Reading a nanobody interface with a Bacillales nucleotidyl transferase domain protein

The starting design is a nanobody that sits across strands and helices of its target, a polymerase nucleotidyl transferase domain-containing protein from Bacillales. All structures and effects on binding here are computed, not measured.

Starting nanobody: QVQLVESGGGLVQAGGSLRLSCAASGFTVSDYLMAWFRRAPGKEREFVAAITRRSGRTYYTDSVKGRFTISRDHAKNTVSLQMNSLRPEDTAVYYCARFPGPEDAPSGGLYIYWGQGTRVTVSA

Target, possibly one domain of the protein: MEPEHIDFFIFGSYLYSVNPNDVDLIVIYDSHIYNGTNIFYECFKLINLIEETLGLPVDVTYLSIDEEIETQFVKIVEAKSINDIFNIGINHCK

Modelled complex:
């Protein structure tokens, strides 16, 4: 289900609040394969599916693999892979 | 054109306080994940604090939790870092950063934008 060379993580209130207002999503992509424009179009349908399934707006942050290595942002915000969160539900049920 | 200009750095004694400000132009700060990083002499840049898009949830590196507070002001279009109980190890150049988001399409340029930095020196 997920596009190759793109990883998706969720952090923020969706993980840790009883009443989240949104889904904070990190898209980590291989900048040797994707640029800003095509990564947007590659992810559009999946992002919309997440919004429809969860009933919450998705706030997206894009990082190249190199930018994630430099900033360690996934670790800092204690983000979790979308597959771990949904117990493969989105990937299996859809 | 996206610009980030940090200010408010200076010399302060240990235990003191400083408030850093990051003036943003070319975009609205609440539409982007904003962060502070710092670079101590002879070291690599390290994460300090972040504030998320719209919801404004905050994150901090362990060494500054309880001492530093990141905030934003929508009217002034600024991001600030309130630094209390400063220690000599907080001595660094502090950089404001804007992480890329969906509003950067169709430019194709998904980059972290960095300010020029403001120097903080904490004397013993």
């Amino acid at each position: 289900m997920e596009p190759e060379h793109i990883d998706f993580f969720i952090f923020g209130s969706y993980l840790y609040s009883v009443n989240p207002n949104d889904v904070d999503l990190i898209v980590i992509y291989d900048s040797h394969i994707y640029n800003g424009t095509n990564i947007f179009y590659e992810c559009f349908k999946l992002i919309n599916l997440i919004e429809e399934t969860l009933g919450l707006p998705v706030d997206v942050t894009y990082l190249s693999i190199d930018e994630e290595i430099e900033t360690q942002f996934v670790k800092i915000v204690e983000a979790k892979s979308i597959n771990d969160i949904f117990n493969i539900g989105i990937n299996h049920c859809k | 054109q996206v610009q980030l200009v940090e200010s408010g750095g200076g010399l302060v004694q240990a235990g003191g306080s400083l408030r850093l400000s990051c003036a943003a132009s070319g975009f609205t700060v609440s539409d982007y994940l904003m962060a502070w990083f710092r670079r101590a002499p002879g070291k690599e840049r390290e994460f300090v604090a972040a504030i998320t898009r719209r919801s404004g949830r905050t994150y901090y590196t362990d060494s500054v939790k309880g001492r530093f507070t990141i905030s934003r002001d929508h009217a002034k279009n600024t991001v600030s870092l309130q630094m209390n109980s400063l220690r000599p190890e907080d001595t660094a150049v502090y950089y404001c950063a804007r992480f890329p988001g969906p509003e950067d399409a169709p430019s194709g340029g998904l980059y972290i934008y960095w300010g020029q930095g403001t120097r903080v020196t904490v004397s013993a």

Numbering is sequential along each chain and follows no antibody scheme. The binder's CDR2 loop meets target F11, S13 and D59, while CDR3 runs along the target strand holding T61, Y62 and L63. CDR1 and the framework rest against target T71, F73 and I76. Each design is made from and compared with the incumbent, the best design so far.

Binder F99 lies against target T61, L63, T71 and F73. What does F to I at position 99 do? The design ranks far lower, and the model cannot place it reliably. Isoleucine is hydrophobic too, but probably cannot cover the surface that a flat ring does.

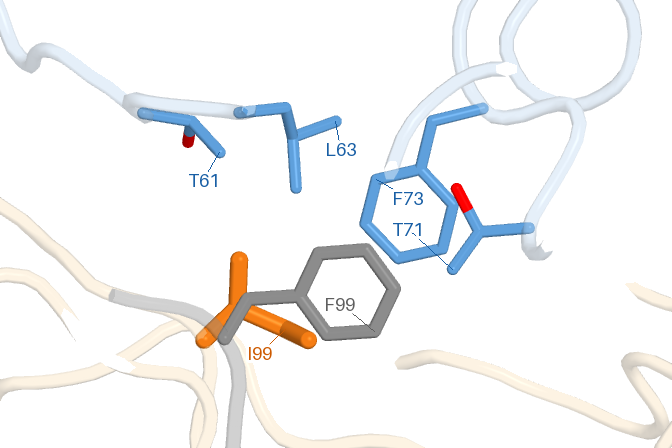
F to I at position 99, with the old side chain gray, the new one orange, and target T61, L63, T71 and F73 blue. Dashes in these pictures mark polar contacts in a single prediction; some don't hold up in repeat predictions, and the text doesn't count them.

Binder P100 shares a backbone hydrogen bond with target Y62, and binder Y111 grazes target E67. What about P to L at position 100 with Y to H at position 111? The pair is predicted to weaken binding. No dependable pose emerges, and neither substitution can be blamed alone.

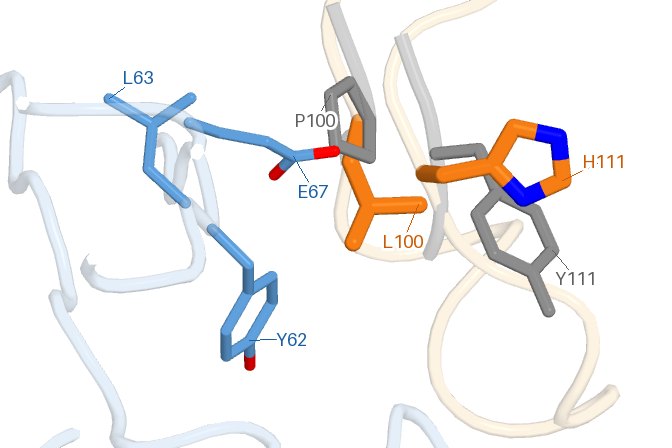
P to L at position 100 and Y to H at position 111, near target Y62, L63 and E67.

How does P to G at position 100 fare, at that same backbone link to target Y62? It ranks higher and becomes the incumbent. The hydrogen bond survives, although binder R57 loses target G12 and binder F99 loses target T71. Glycine may let the loop settle against the strand with less strain.

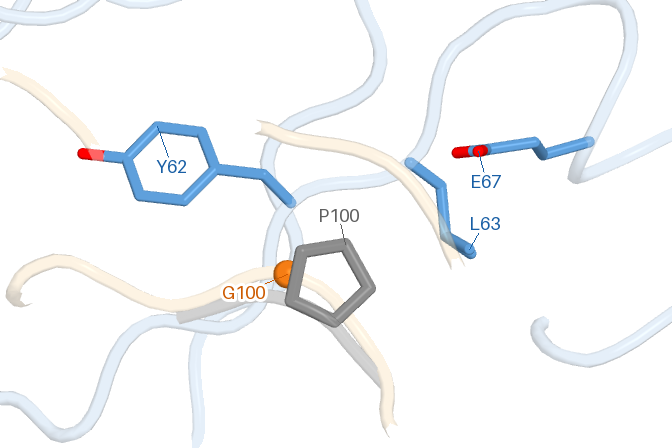
P to G at position 100, near target Y62, L63 and E67.

Binder Y59 covers target F11 and V77, while binder I112 touches target L63 and E67, bonding to the latter through its backbone. What follows from Y to I at position 59 with I to Y at position 112? Binding is far less likely, by the model. With no trustworthy pose, contacts cannot say which substitution is responsible.

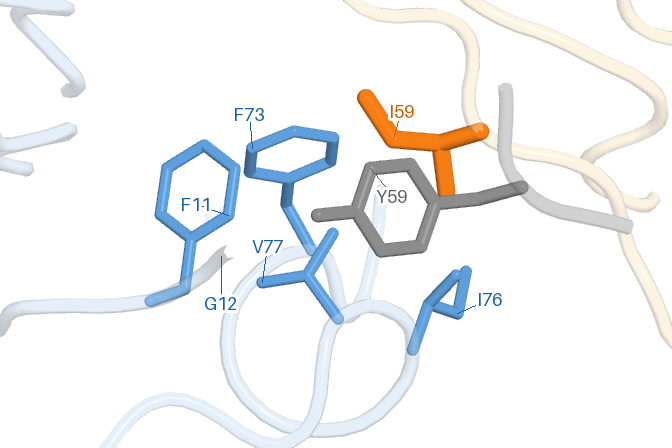
Y to I at position 59, near target F11, G12 and V77.

Now take Y to F at position 59, over target F11 and V77, with F to V at position 99, over target T61, L63 and F73. What happens? The pair is computed to be strongly unfavorable, and its placement is uncertain. Losing the ring at 99 would fit the isoleucine result, but the missing hydroxyl at 59 may also matter.

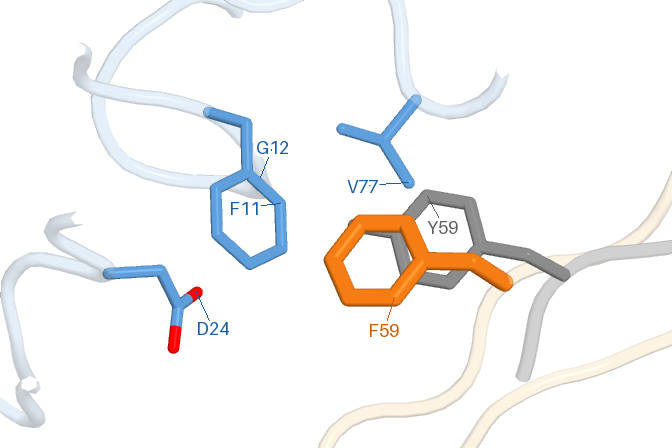
Y to F at position 59, near target F11, G12, D24 and V77.

What does F to L at position 99 do against target T61, L63 and F73? It ranks lower. Leucine reaches the same residues, but binder R54 loses a backbone hydrogen bond to target D59. The patch seems to prefer a broad ring, perhaps for aromatic contact with target F73.

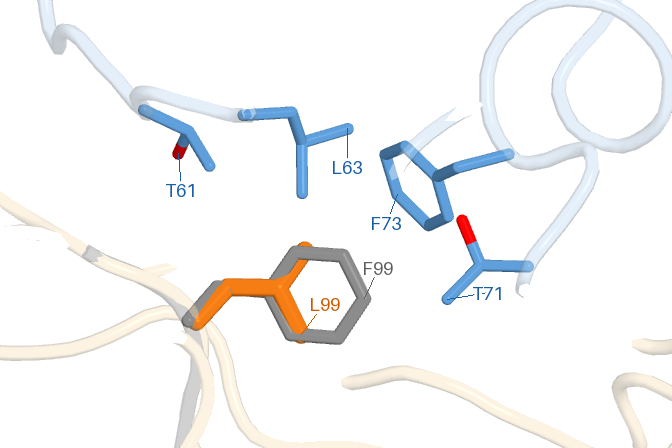
F to L at position 99, near target T61, L63, T71 and F73.

Binder P102 only brushes target V60 and Y62. How does P to Y at position 102 compare? It is predicted to strengthen binding and joins G100 in the incumbent. Tyrosine nestles against target F40, I47, V60 and Y62, probably burying hydrophobic surface that proline leaves open. Nearby, binder A105 moves from target F40 to G36, and binder L110 gains target N35.

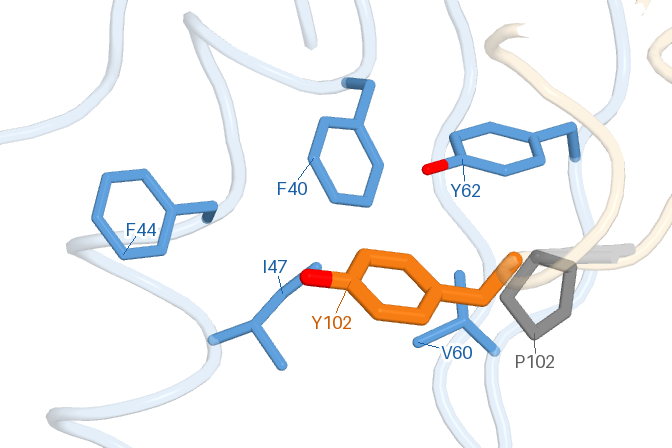
P to Y at position 102, near target F40, I47, V60 and Y62.

In this incumbent, binder F99 still meets target T61, L63 and F73. What does F to L at position 99 do here? Again it is predicted to be harmful. Leucine keeps those partners and binder F47 gains target F73, but the new contacts of binder A105 and L110 disappear. The preference for phenylalanine holds in both backgrounds.

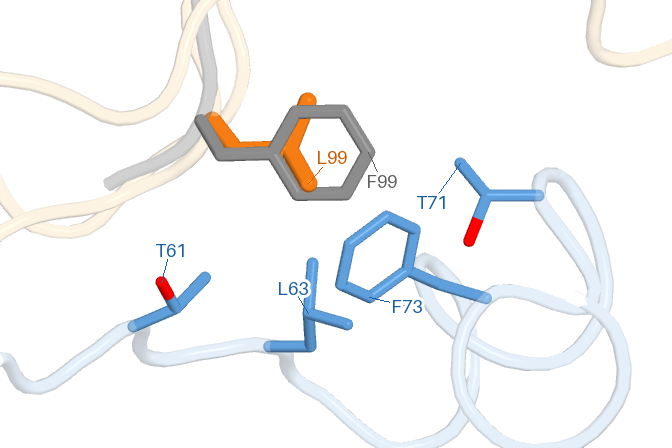
F to L at position 99, beside target T61, L63, T71 and F73.

Binder T52 leans on target F11. What comes of T to I at position 52? The design is less likely to bind, by the model. Isoleucine still touches target F11, while CDR3 loses contacts at target N35 and G36. The local contacts do not explain the drop, though a small polar residue may better suit the nearby target acids D24 and D59.

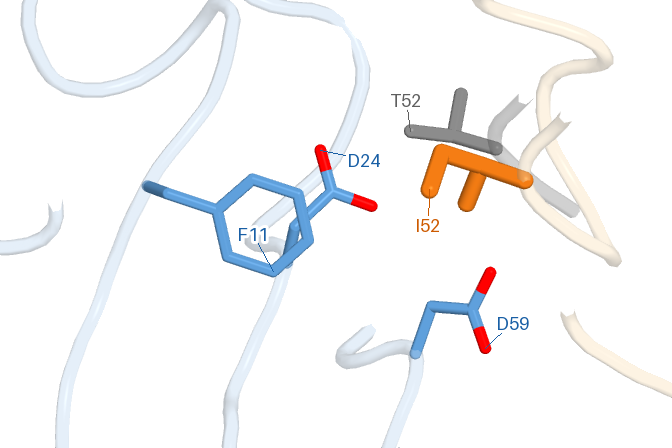
T to I at position 52, near target F11, D24 and D59.

Binder L110 sits among target Y29, N35, I39 and Y62. What about L to W at position 110? This is computed to be unfavorable. Tryptophan keeps target I39 and Y62 but trades Y29 and N35 for G36 and F40, suggesting that its bulk does not fit where leucine sits.

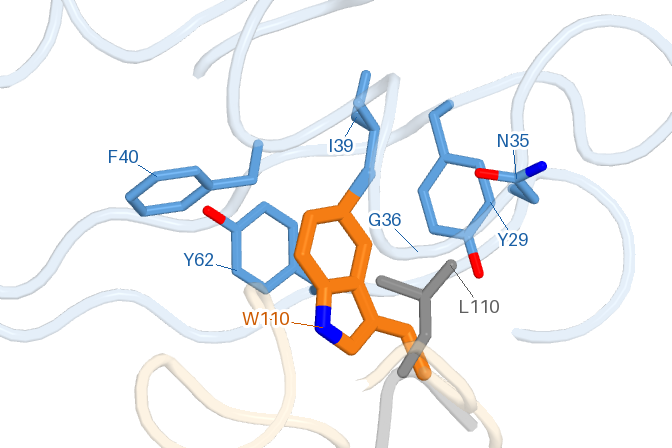
L to W at position 110, near target Y29, G36, I39, F40 and Y62.

Binder Y111 makes only glancing contact with target Y29 and E67. How does Y to L at position 111 fare? It ranks lower. Leucine skims target E67, and the loop's contacts shift: binder Y102 gains a backbone bond to target V60, while binder L110 loses target N35. Tyrosine may help shape the loop despite touching little.

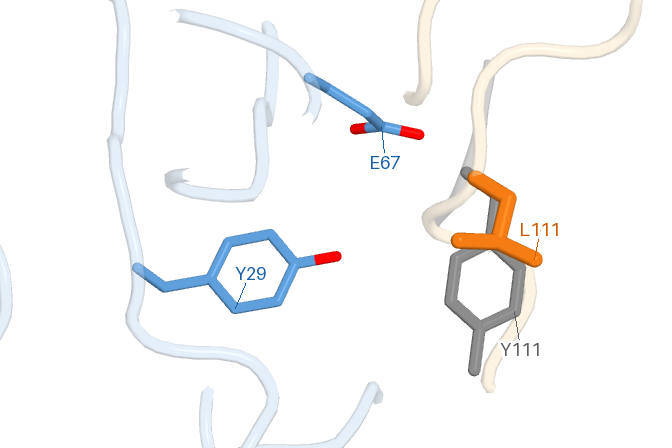
Y to L at position 111, near target Y29 and E67.

What if T to I at position 52, on target F11, accompanies L to N at position 110, amid target Y29, N35, I39 and Y62? The pair is predicted to weaken binding greatly. Isoleucine retains target F11, but asparagine hardly reaches target Y29 and E67. The drop exceeds that for isoleucine alone, so lost packing at 110 probably adds to the cost here.

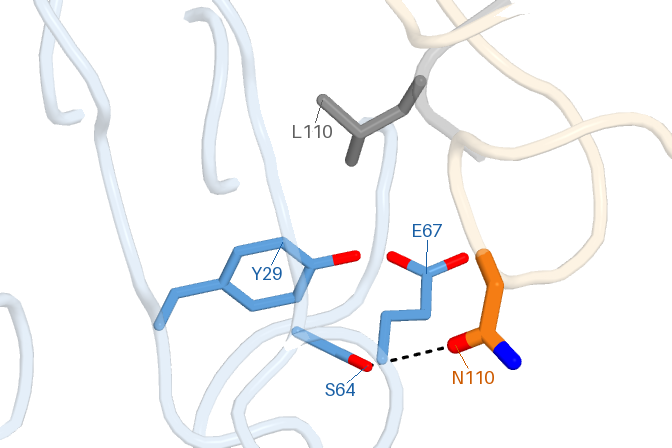
L to N at position 110, with the old binder laid onto the new pose, near target Y29, S64 and E67.

Binder A105 touches target G36 and Y62. What does A to N at position 105 do? It is predicted to be harmless but brings no clear gain, so the incumbent stays. Asparagine finds no steady partner, and binder F99 regains target T71. Alanine's contacts appear dispensable.

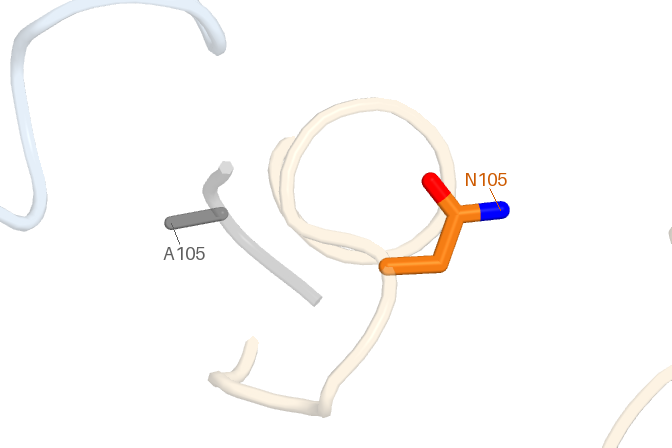
A to N at position 105, with the old binder laid onto the new pose and no target residue close enough to draw.

How does L to I at position 110 suit leucine's site among target Y29, N35, I39 and Y62? It ranks about the same and is not kept. Isoleucine meets target Y29, G36 and Y62, while binder A105 and P106 gain backbone bonds to target T37. A similarly sized hydrophobic residue seems an even trade.

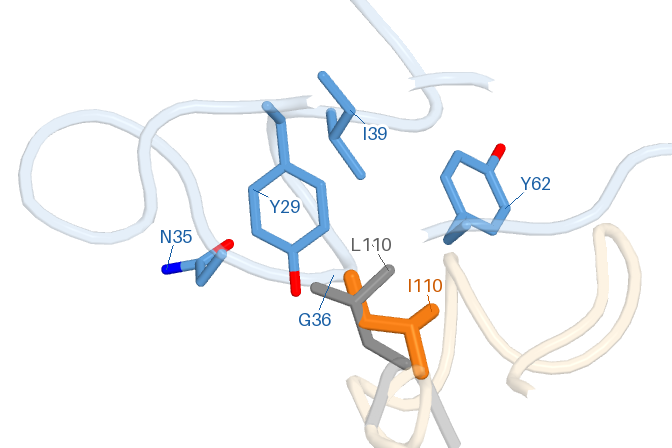
L to I at position 110, near target Y29, N35, G36, I39 and Y62.

Binder G100 pairs its backbone with that of target Y62. What follows from G to E at position 100? The design ranks far lower. The bond is gone, and glutamate only grazes target V60, T61 and Y62. New backbone bonds farther along CDR3 do not compensate. A long, charged side chain probably keeps the loop from lying against the strand.

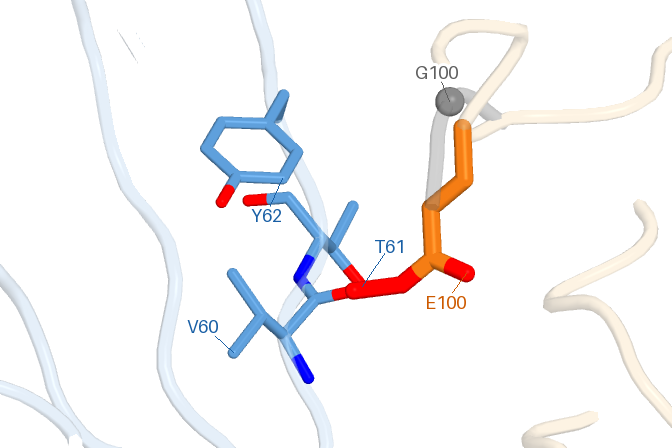
G to E at position 100, near target V60, T61 and Y62.

Binder E103 has no steady partner, while binder L110 contacts target Y29, N35, I39 and Y62. What about E to Y at position 103 with L to N at position 110? This design is more likely to bind, by the model, and both substitutions enter the incumbent. Binder Y103 rests on target F40. Binder N110 touches target Y62 and hydrogen-bonds to the target G36 backbone through both its backbone and its side chain, and binder Y111 bonds there too. Asparagine lacked these bonds when paired with I52, so its value probably depends on context, and neither substitution earns sole credit.

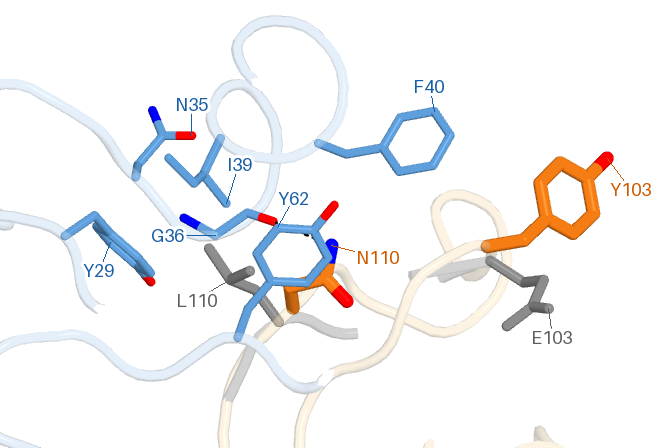
E to Y at position 103 and L to N at position 110, near target G36, I39, F40 and Y62.

Binder I112 lies against target L63 and E67, with a backbone bond to the latter. What does I to L at position 112 do? It is predicted to be very harmful. Leucine holds target E67 but loses L63, and binder N110 loses its backbone pairing with target G36. Isoleucine's branching near the backbone may both fit this spot and brace the loop.

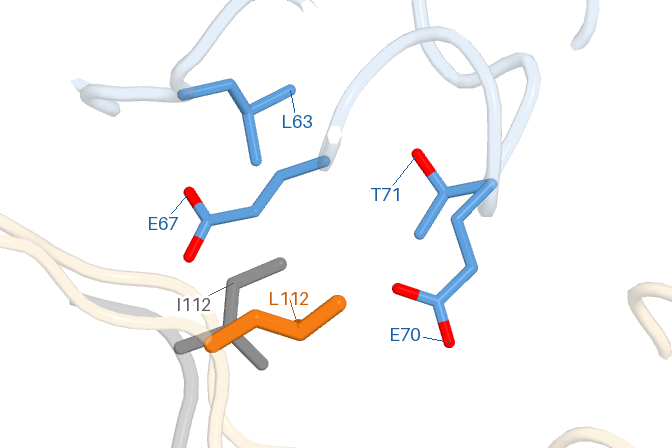
I to L at position 112, near target L63, E67, E70 and T71.

Binder Y102 now has no steady target contact, while binder N110 bonds to target G36 and touches Y62. How does Y to P at position 102 with N to A at position 110 fare? The pair is computed to be unfavorable. Proline brushes target F40 and V60. Alanine keeps the backbone pairing and touches target G36, F40 and Y62, but cannot make the side-chain bond. That loss, a stiffer loop, or both could be responsible.

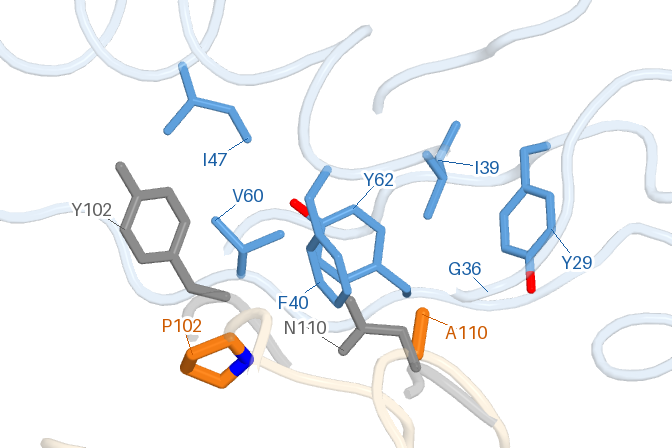
Y to P at position 102 and N to A at position 110, near target G36, F40, V60 and Y62.

Binder Y111 touches target G36 and bonds to its backbone. What comes of Y to S at position 111? It ranks lower. Serine bonds to target Y29 and E67 and touches Y62, but binder N110 loses its backbone pairing, and binder R53 and F99 lose packing against target D59 and T71, respectively. The new bonds apparently do not repay the wider rearrangement.

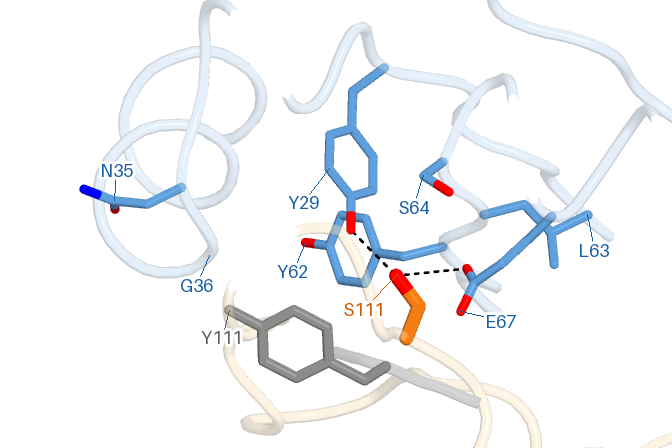
Y to S at position 111, near target Y29, G36, Y62 and E67.

The best design overall carries P to G at position 100, P to Y at position 102, E to Y at position 103 and L to N at position 110. It ranks far higher than the start, with a confidently predicted interface.

Its sequence: QVQLVESGGGLVQAGGSLRLSCAASGFTVSDYLMAWFRRAPGKEREFVAAITRRSGRTYYTDSVKGRFTISRDHAKNTVSLQMNSLRPEDTAVYYCARFGGYYDAPSGGNYIYWGQGTRVTVSA

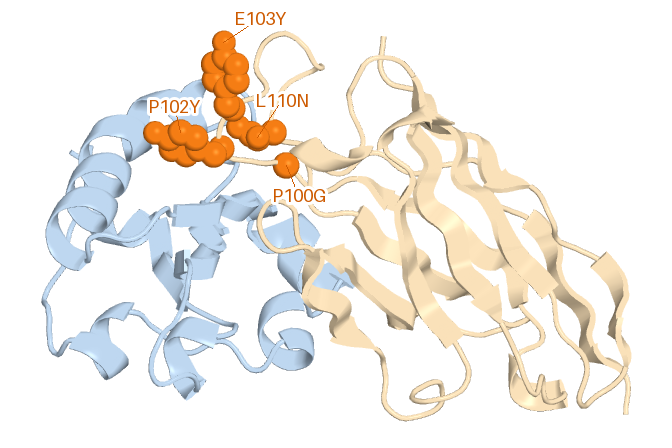
The whole final complex, with the target pale blue, the binder pale orange and the side chains that differ from the start as orange spheres.

The predictions favor a CDR3 that lies close along the target strand: phenylalanine at binder position 99 against target T61, L63 and F73, glycine at 100 paired with target Y62, and isoleucine at 112 against target L63 and E67. They also favor tyrosine at 102, and tyrosine at 103 on target F40 together with asparagine at 110, which joins binder Y111 in bonding to target G36. In CDR2, binder T52 and Y59 cover target F11, while R53 and R57, never varied, form salt bridges with the target's aspartates.

The predictions argue against aliphatic replacements at binder position 99, a long or charged side chain at 100, isoleucine at 52, tryptophan at 110, losing the tyrosine at 111, and even so close a relative as leucine at 112.